The target was a RidA family protein from Paenibacillaceae: MMRSVVLLISGMLPTGGDGQLVGKGDPTAQAEQVFQNIGAVLSAAGATFADVVKLNIYLTDIGLRSAIAPVREACFGQNKPASTLQEISRLAHPDALLEVEAIAYL

The starting design was a 77-residue minibinder: QKKKQIIIVVAPAPSKKAEKAQLKIAIKILKKALEDDDDDEETAHVGAVPNYDDDDDGKEIKELWEEISELIRKLKQ

Co-folded model of the target and the binder:
Amino acid sequence: MMRSVVLLISGMLPTGGDGQLVGKGDPTAQAEQVFQNIGAVLSAAGATFADVVKLNIYLTDIGLRSAIAPVREACFGQNKPASTLQEISRLAHPDALLEVEAIAYL
Amino acid sequence: QKKKQIIIVVAPAPSKKAEKAQLKIAIKILKKALEDDDDDEETAHVGAVPNYDDDDDGKEIKELWEEISELIRKLKQ
Repeated sequence: MMRSVVLLISGMLPTGGDGQLVGKGDPTAQAEQVFQNIGAVLSAAGATFADVVKLNIYLTDIGLRSAIAPVREACFGQNKPASTLQEISRLAHPDALLEVEAIAYL
Repeated sequence: QKKKQIIIVVAPAPSKKAEKAQLKIAIKILKKALEDDDDDEETAHVGAVPNYDDDDDGKEIKELWEEISELIRKLKQ
């Protein structure tokens, strides 16, 4: 019996463990928190960033891409998922600069 | 070749009570998927980013996630 397990990770905002936004006005800190949140989900499911096959990255300003890139590189290195990155008008939290959703195949 | 696909949806839960309920339901679904050798798709919903507070709720949520992780490991065998 061959089984595949797919993890659909809903968009993560840069919120900490208390549900409050982290890194207001600081796109690098927000990116770090978002990818930490994704990493926590992956770890809880017995997975790593290497299992991620798709990212969707939503920015409030496309100019933030340069602040996000080093954080992505630290997580993925050579194991880069298929990725969409785009600017959007607003996110659900008014101080959020990015949101990231992910798909992992385990 | 037949494959069984297990889909786990991780999304914020509105409360720790709801998160625990979702995790318990997900465990039942995953256990049934281990038992059932059909070519059907199974979907489990799990709540929130895992947050392991040291209180009783946080410890129970951590234990439920540990059980889910073990079930995922068995499903992949």

The site comprised the target's N-terminal strand, a neighboring helix bearing Ala40, Val41, Ala44 and Ala45, and the C-terminal Leu106. The binder's first strand paired with the target's strand through backbone hydrogen bonds, while a loop and its second helix covered the nonpolar surface alongside.

All structures and binding effects described here were computed, and none was checked by experiment. Each variant was compared with the parent sequence, meaning the best design up to that point.

## Variant 1: position 8

Tryptophan was put in place of the binder's Ile8, a strand residue that packed against target Val5 and Leu7 and shared backbone hydrogen bonds with Val6 and Leu8. The calculation strongly disfavored it. No reliable complex emerged, perhaps because the rigid indole could not fit between the closely paired chains.

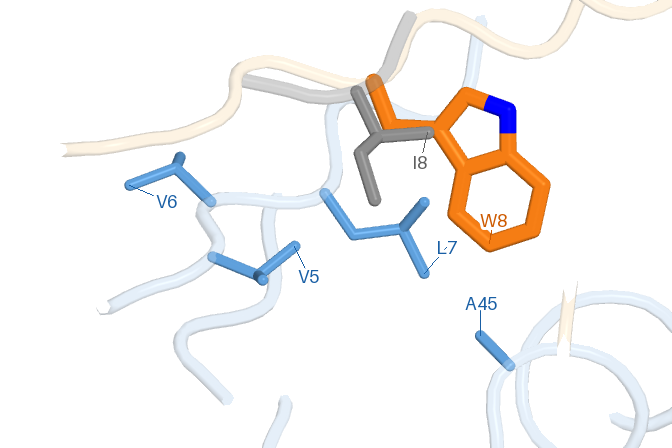
Tryptophan (orange) in place of Ile8 (gray), with target Val5, Val6, Leu7 and Ala45 in blue. Only one of the repeated predictions is pictured each time, with dashes for its possible hydrogen bonds; only those that persist from model to model count as bonds in the text.

## Variant 2: position 72

The binder's second helix received asparagine in place of Ile72, which touched target Val5, Ala45 and Leu106. By the model, binding became far less likely. The binder's placement was uncertain, but burying a polar amide among nonpolar side chains would plausibly be costly.

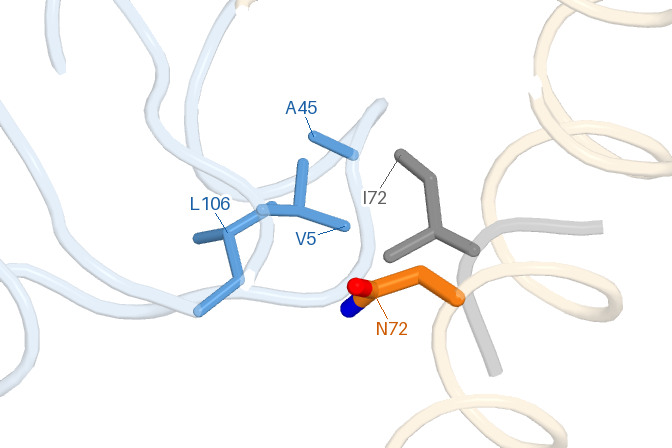
Asparagine in place of Ile72, near target Val5, Ala45 and Leu106.

## Variant 3: positions 34 and 52

This variant had aspartate in place of Leu34, in the first helix, and isoleucine in place of Tyr52, in a loop. The leucine's backbone had hydrogen-bonded to target Arg3, and the tyrosine had grazed target Ala44. The pair was disfavored by the calculation. It gave no dependable structure, and neither substitution could be blamed individually.

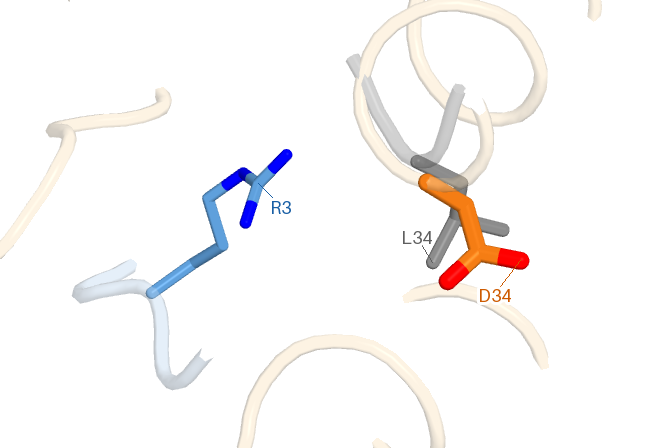
Aspartate in place of Leu34, beside target Arg3.

## Variant 4: position 77

Tyrosine stood in place of Gln77, the binder's C-terminal residue, which only brushed target Met1 and Arg3. The model judged this variant less likely to bind. It could not position the binder with confidence, and the faint original contacts did not explain why.

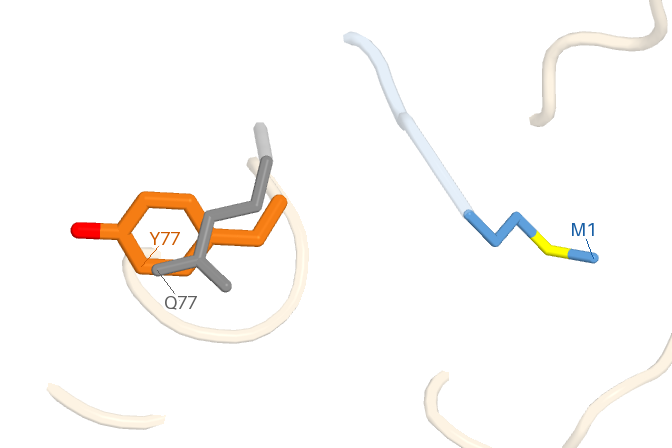
Tyrosine in place of Gln77, with target Met1.

## Variant 5: positions 12 and 77

Glutamine in place of Pro12 was combined with leucine in place of Gln77. Both original loop residues had made marginal contact, the proline with target Ser10 and the glutamine with target Met1 and Arg3. The calculation was essentially indifferent, so the parent sequence was kept. The new Gln12 lay against target Met12 and hydrogen-bonded to Thr15 and the backbone of Leu13, while binder Leu77 skimmed target Met1. Added contacts thus did not guarantee a predicted gain.

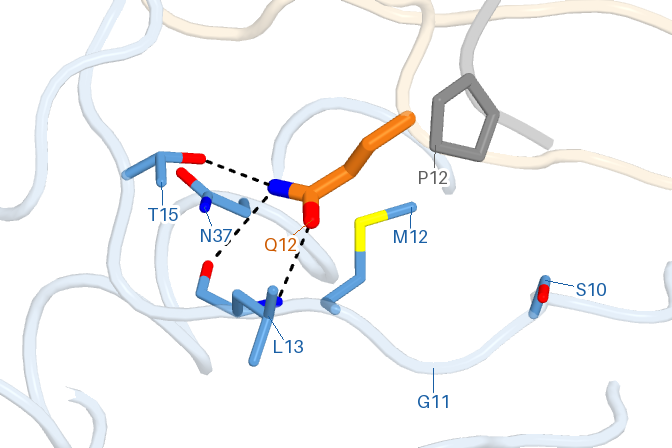
Glutamine in place of Pro12, among target Ser10, Met12, Leu13 and Thr15.

## Variant 6: positions 36 and 65

Here the binder carried tryptophan in place of Asp36, a loop residue just reaching target Arg3, and methionine in place of Trp65, a helix residue resting on target Ala44 and Ala45. The combination was heavily disfavored by the calculation. No trustworthy complex resulted. Losing a broad ring over the small alanines may have mattered, although neither substitution was tested alone.

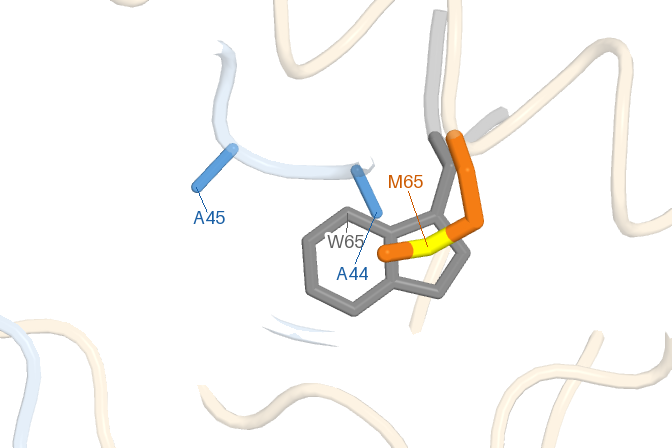
Methionine in place of Trp65, opposite target Ala44 and Ala45.

## Variant 7: positions 6 and 10

The binder's strand took methionine in place of Ile6 and phenylalanine in place of Val10. Both originals had bonded to the target's backbone, with the isoleucine touching target Val5 and the valine target Val41. Binding was less likely, by the model, and the bound arrangement was unresolved. Beta-branched residues suit strands, so removing both may have loosened the pairing.

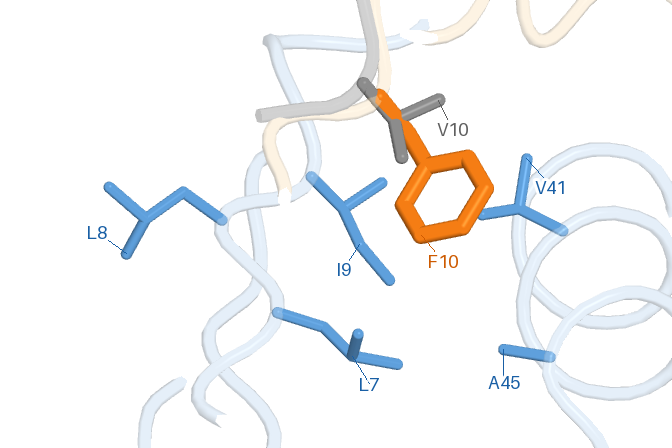
Phenylalanine in place of Val10, near target Leu7, Ile9, Val41 and Ala45.

## Variant 8: position 34

Tyrosine went in place of the binder's Leu34, the helix residue whose backbone bonded to target Arg3. The calculation disfavored the substitution and yielded no convincing complex. Because a backbone bond needs no particular side chain, this result and the earlier one involving aspartate hinted that leucine supported the binder's own fold.

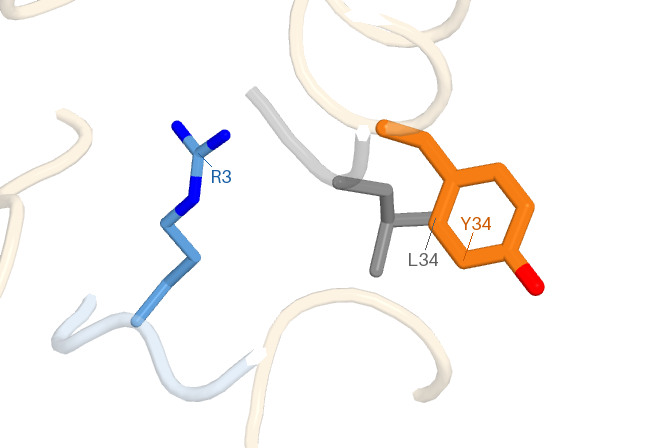
Tyrosine in place of Leu34, beside target Arg3.

## Variant 9: positions 10 and 49

Leucine was introduced in place of both Val10, which met target Val41 from the binder's strand, and Val49, a loop residue without consistent target contact. This variant came out less likely to bind in the model, with no well-defined docking. Together with the phenylalanine variant, it suggested limited room at position 10, though both included a second substitution.

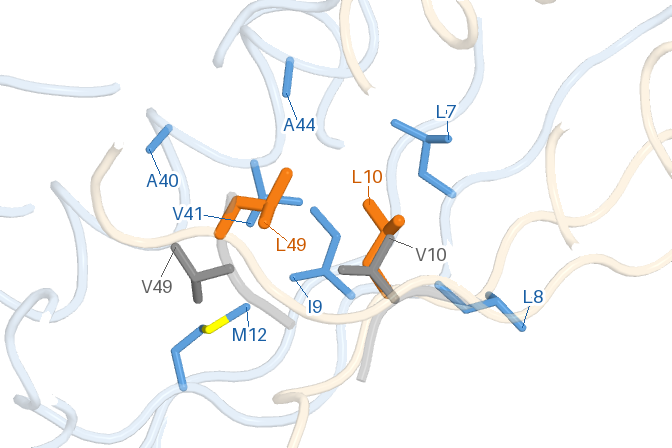
Leucines in place of Val10 and Val49, with target Leu7, Met12, Ala40, Val41 and Ala44.

## Variant 10: position 37

A binder loop received phenylalanine in place of Asp37, which lay against target Met1. It was disfavored by the calculation, and its contacts could not be established. An aromatic ring can suit methionine, but this acidic loop may have been better served by a small, water-loving residue.

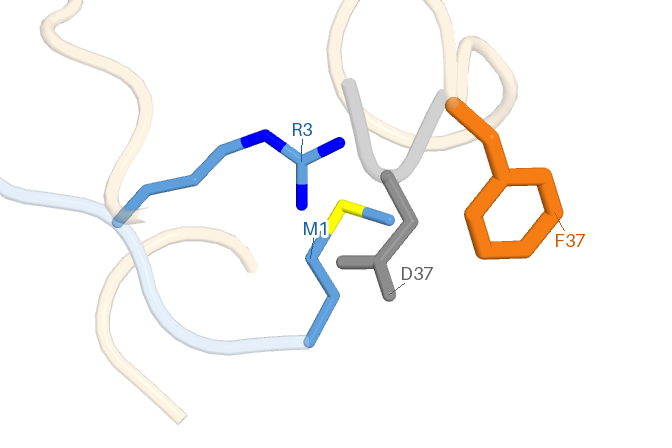
Phenylalanine in place of Asp37, near target Met1 and Arg3.

## Variant 11: position 72

Leucine was tried in place of Ile72, the binder helix residue facing target Val5, Ala45 and Leu106. The model rated binding less likely and left the binder's position in doubt. The penalty was smaller than with asparagine, suggesting that nonpolar character helped but that isoleucine's particular branching mattered too.

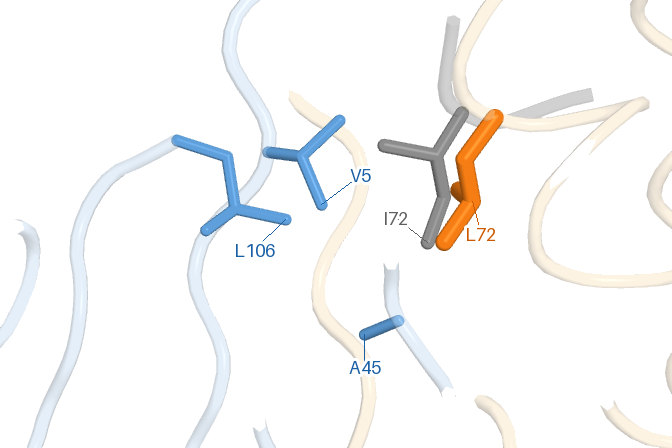
Leucine in place of Ile72, with target Val5, Ala45 and Leu106.

## Variant 12: positions 65 and 76

The second helix carried tyrosine in place of Trp65 and tryptophan in place of Lys76. The original tryptophan had covered target Ala44 and Ala45, while the lysine had leaned on target Leu106 and hydrogen-bonded to its backbone. The calculation disfavored this pair by a wide margin, producing no credible complex. Both variants lacking Trp65 fared very poorly, which pointed toward that residue, but crowding at position 76 was also possible.

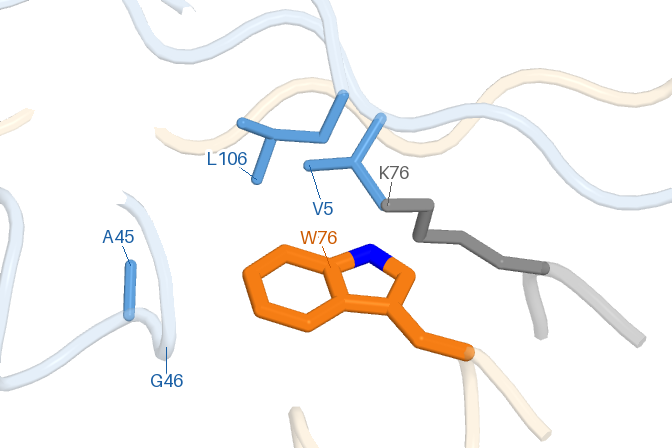
Tryptophan in place of Lys76, near target Val5, Ala45, Gly46 and Leu106.

## Variant 13: position 75

Phenylalanine was put in place of Leu75, which touched target Arg3 from the binder's second helix. The calculation favored this variant, and it became the parent sequence. Phe75 packed against target Arg3 and Val5, and its backbone hydrogen-bonded to the arginine. Elsewhere, binder Lys2 gained contact with target Met1 and backbone pairing with Met2, and binder Gln5 bonded to target Ser4, although binder Ile6 lost contact with target Val5. The larger ring probably filled this corner better and steadied the end of the paired strands.

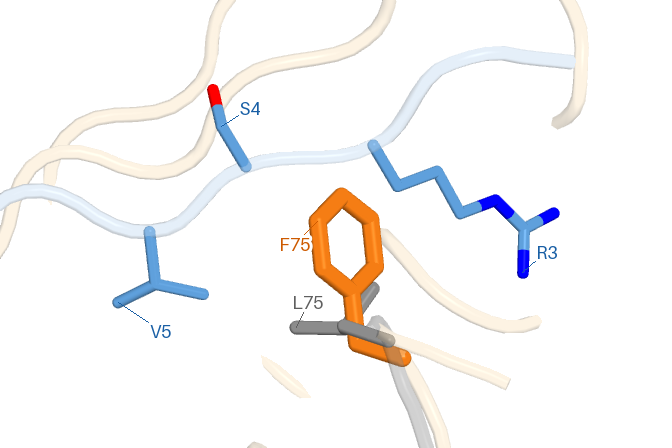
Phenylalanine in place of Leu75, alongside target Arg3, Ser4 and Val5.

## Variant 14: position 51

Proline stood in place of Asn51, a binder loop residue that touched target Gly17 and hydrogen-bonded to its backbone. By the model, binding was about as likely as before, and the substitution was not retained. Pro51 rested on target Gly16 and Gly17 without the hydrogen bond, while binder Val49 and Pro50 lost contact with target Asn37 and Ala44, respectively. Gains and losses apparently balanced.

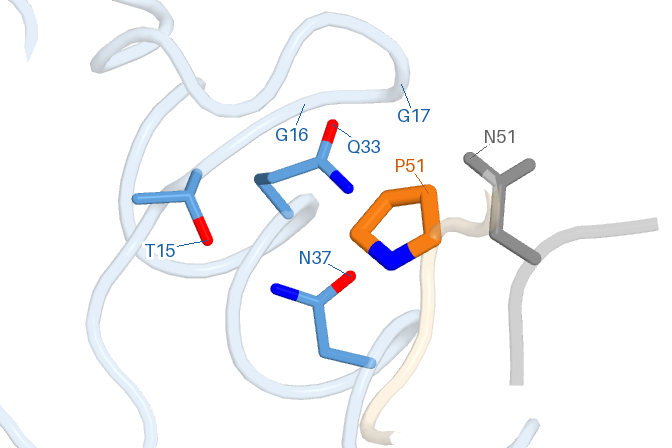
Proline in place of Asn51, near target Thr15, Gly16, Gly17 and Asn37.

## Variant 15: position 8

The binder's strand took methionine in place of Ile8, which packed against target Val5 and Leu7. The calculation showed no clear preference, leaving the parent sequence unchanged. Met8 preserved that packing and the backbone bonds to target Val6 and Leu8. A flexible nonpolar chain could presumably adapt to a space too tight for tryptophan.

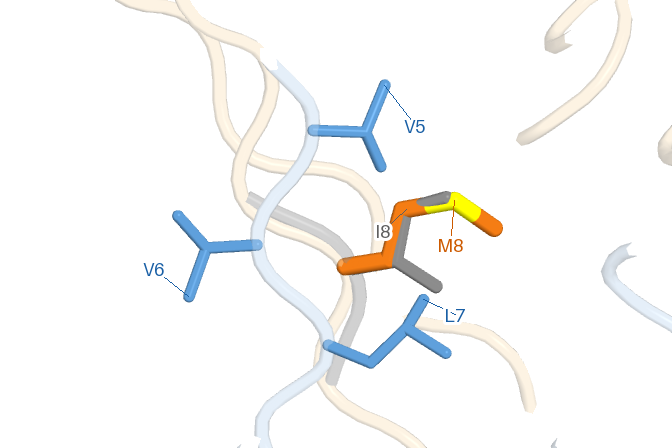
Methionine in place of Ile8, with target Val5, Val6 and Leu7.

## Variant 16: positions 49 and 76

Serine in place of Val49 accompanied leucine in place of Lys76. In the current parent sequence, the loop valine touched target Met12, Asn37 and Val41, and the helix lysine packed against and hydrogen-bonded to target Leu106. The model found this variant more likely to bind, and both substitutions were carried forward.

Ser49 made no lasting target contact, whereas Leu76 spread across target Ser4, Val5 and Leu106. Binder Val9 lost contact with target Leu8, as did binder Ile72 with target Val5. Leucine may have suited this largely nonpolar patch without tryptophan's bulk, but its contribution could not be separated from the serine's.

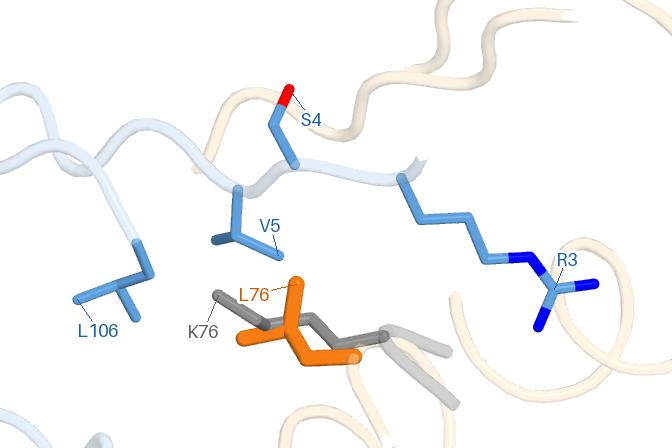
Leucine in place of Lys76, among target Arg3, Ser4, Val5 and Leu106.

## Variant 17: position 25

The binder's first helix received lysine in place of Ile25, which had no persistent contact with the target. This variant was favored by the calculation and became the parent sequence. Lys25 had no such contact either, so the interface offered no explanation. An effect on the binder's own fold was one possibility.

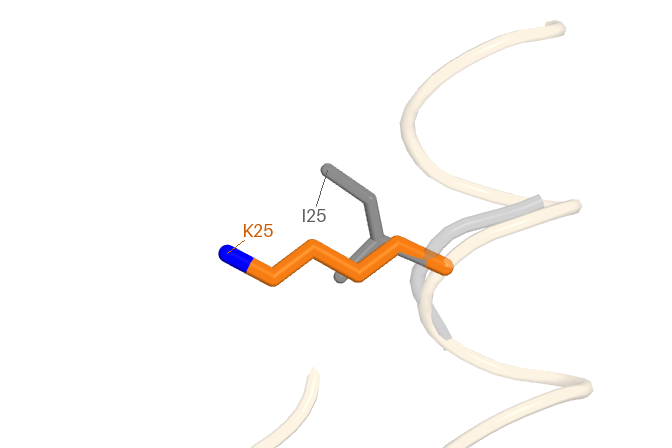
Lysine in place of Ile25, with no target residue close enough to show.

## Variant 18: positions 5 and 58

This variant had threonine in place of Gln5 and serine in place of Gly58. The strand glutamine had hydrogen-bonded to target Ser4 and packed against Val6, while the helix glycine had no regular target partner. Binding became less likely, by the model, and neither was kept. Thr5 held the hydrogen bond but lost the packing. Binder Pro50 shifted from target Val41 and Ala44 to Asn37, and binder Asn51 gained contact with target Gly17. The shorter side chain or the altered loop packing could have been responsible.

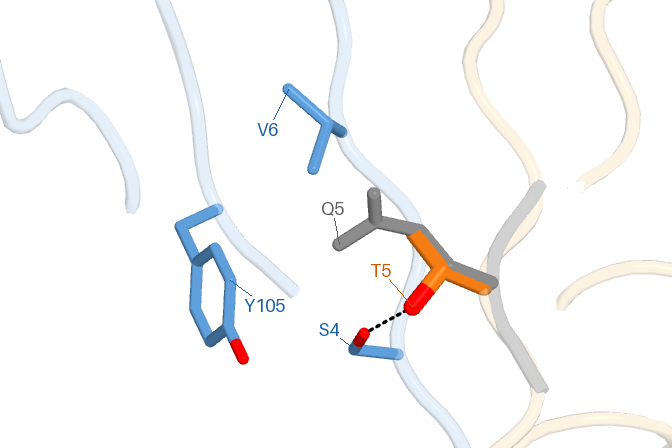
Threonine in place of Gln5, near target Ser4, Val6 and Tyr105.

## Variant 19: positions 3 and 52

Histidine went in place of Lys3, a strand residue lightly touching target Met1 and Met2, and aspartate in place of Tyr52, a loop residue by then without stable target contact. The pair was neither favored nor disfavored by the calculation, so the parent sequence stood. His3 packed against target Met2 and hydrogen-bonded to Ser4, while binder Asp52 remained unengaged. Either the new contacts added little or the aspartate offset them.

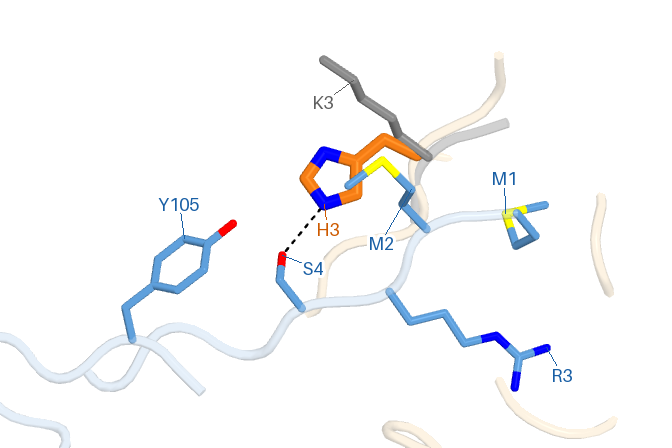
Histidine in place of Lys3, with target Met1, Met2, Arg3 and Ser4.

## The resulting design and its lessons

The best design had lysine in place of Ile25, serine in place of Val49, phenylalanine in place of Leu75 and leucine in place of Lys76. By the model, it was far more likely to bind than the starting design, and its interface was predicted with confidence.

Its sequence was: QKKKQIIIVVAPAPSKKAEKAQLKKAIKILKKALEDDDDDEETAHVGASPNYDDDDDGKEIKELWEEISELIRKFLQ

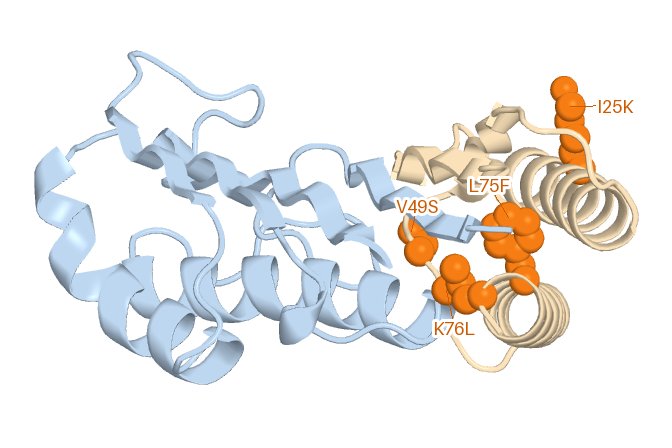
The whole final complex, with the target pale blue, the binder pale orange and the side chains that differ from the start as orange spheres.

The predictions favored a binder that paired its backbone with the target's N-terminal strand through positions 2, 4, 6, 8 and 10. Binder position 8 accepted a medium nonpolar side chain, isoleucine or methionine. Gln5, Ile6 and the compact Val10 seemed worth keeping, although that evidence came from paired substitutions.

Beside the strand, the preferred binder covered the target's helix with Pro50, the broad ring of Trp65 and the beta-branched Ile72. It placed an aromatic residue at position 75 against target Arg3 and Val5, and leucine at 76, favored together with Ser49, against target Val5 and Leu106. Away from the interface, lysine was preferred to isoleucine at 25.

The calculations argued against tryptophan at binder position 8, a polar or differently branched residue at 72, and the aromatic residues tried at 34, 37 and 77. Less directly, they warned against giving up Trp65. Overall, they favored intact strand pairing backed by nonpolar side chains shaped to fit the target's surface.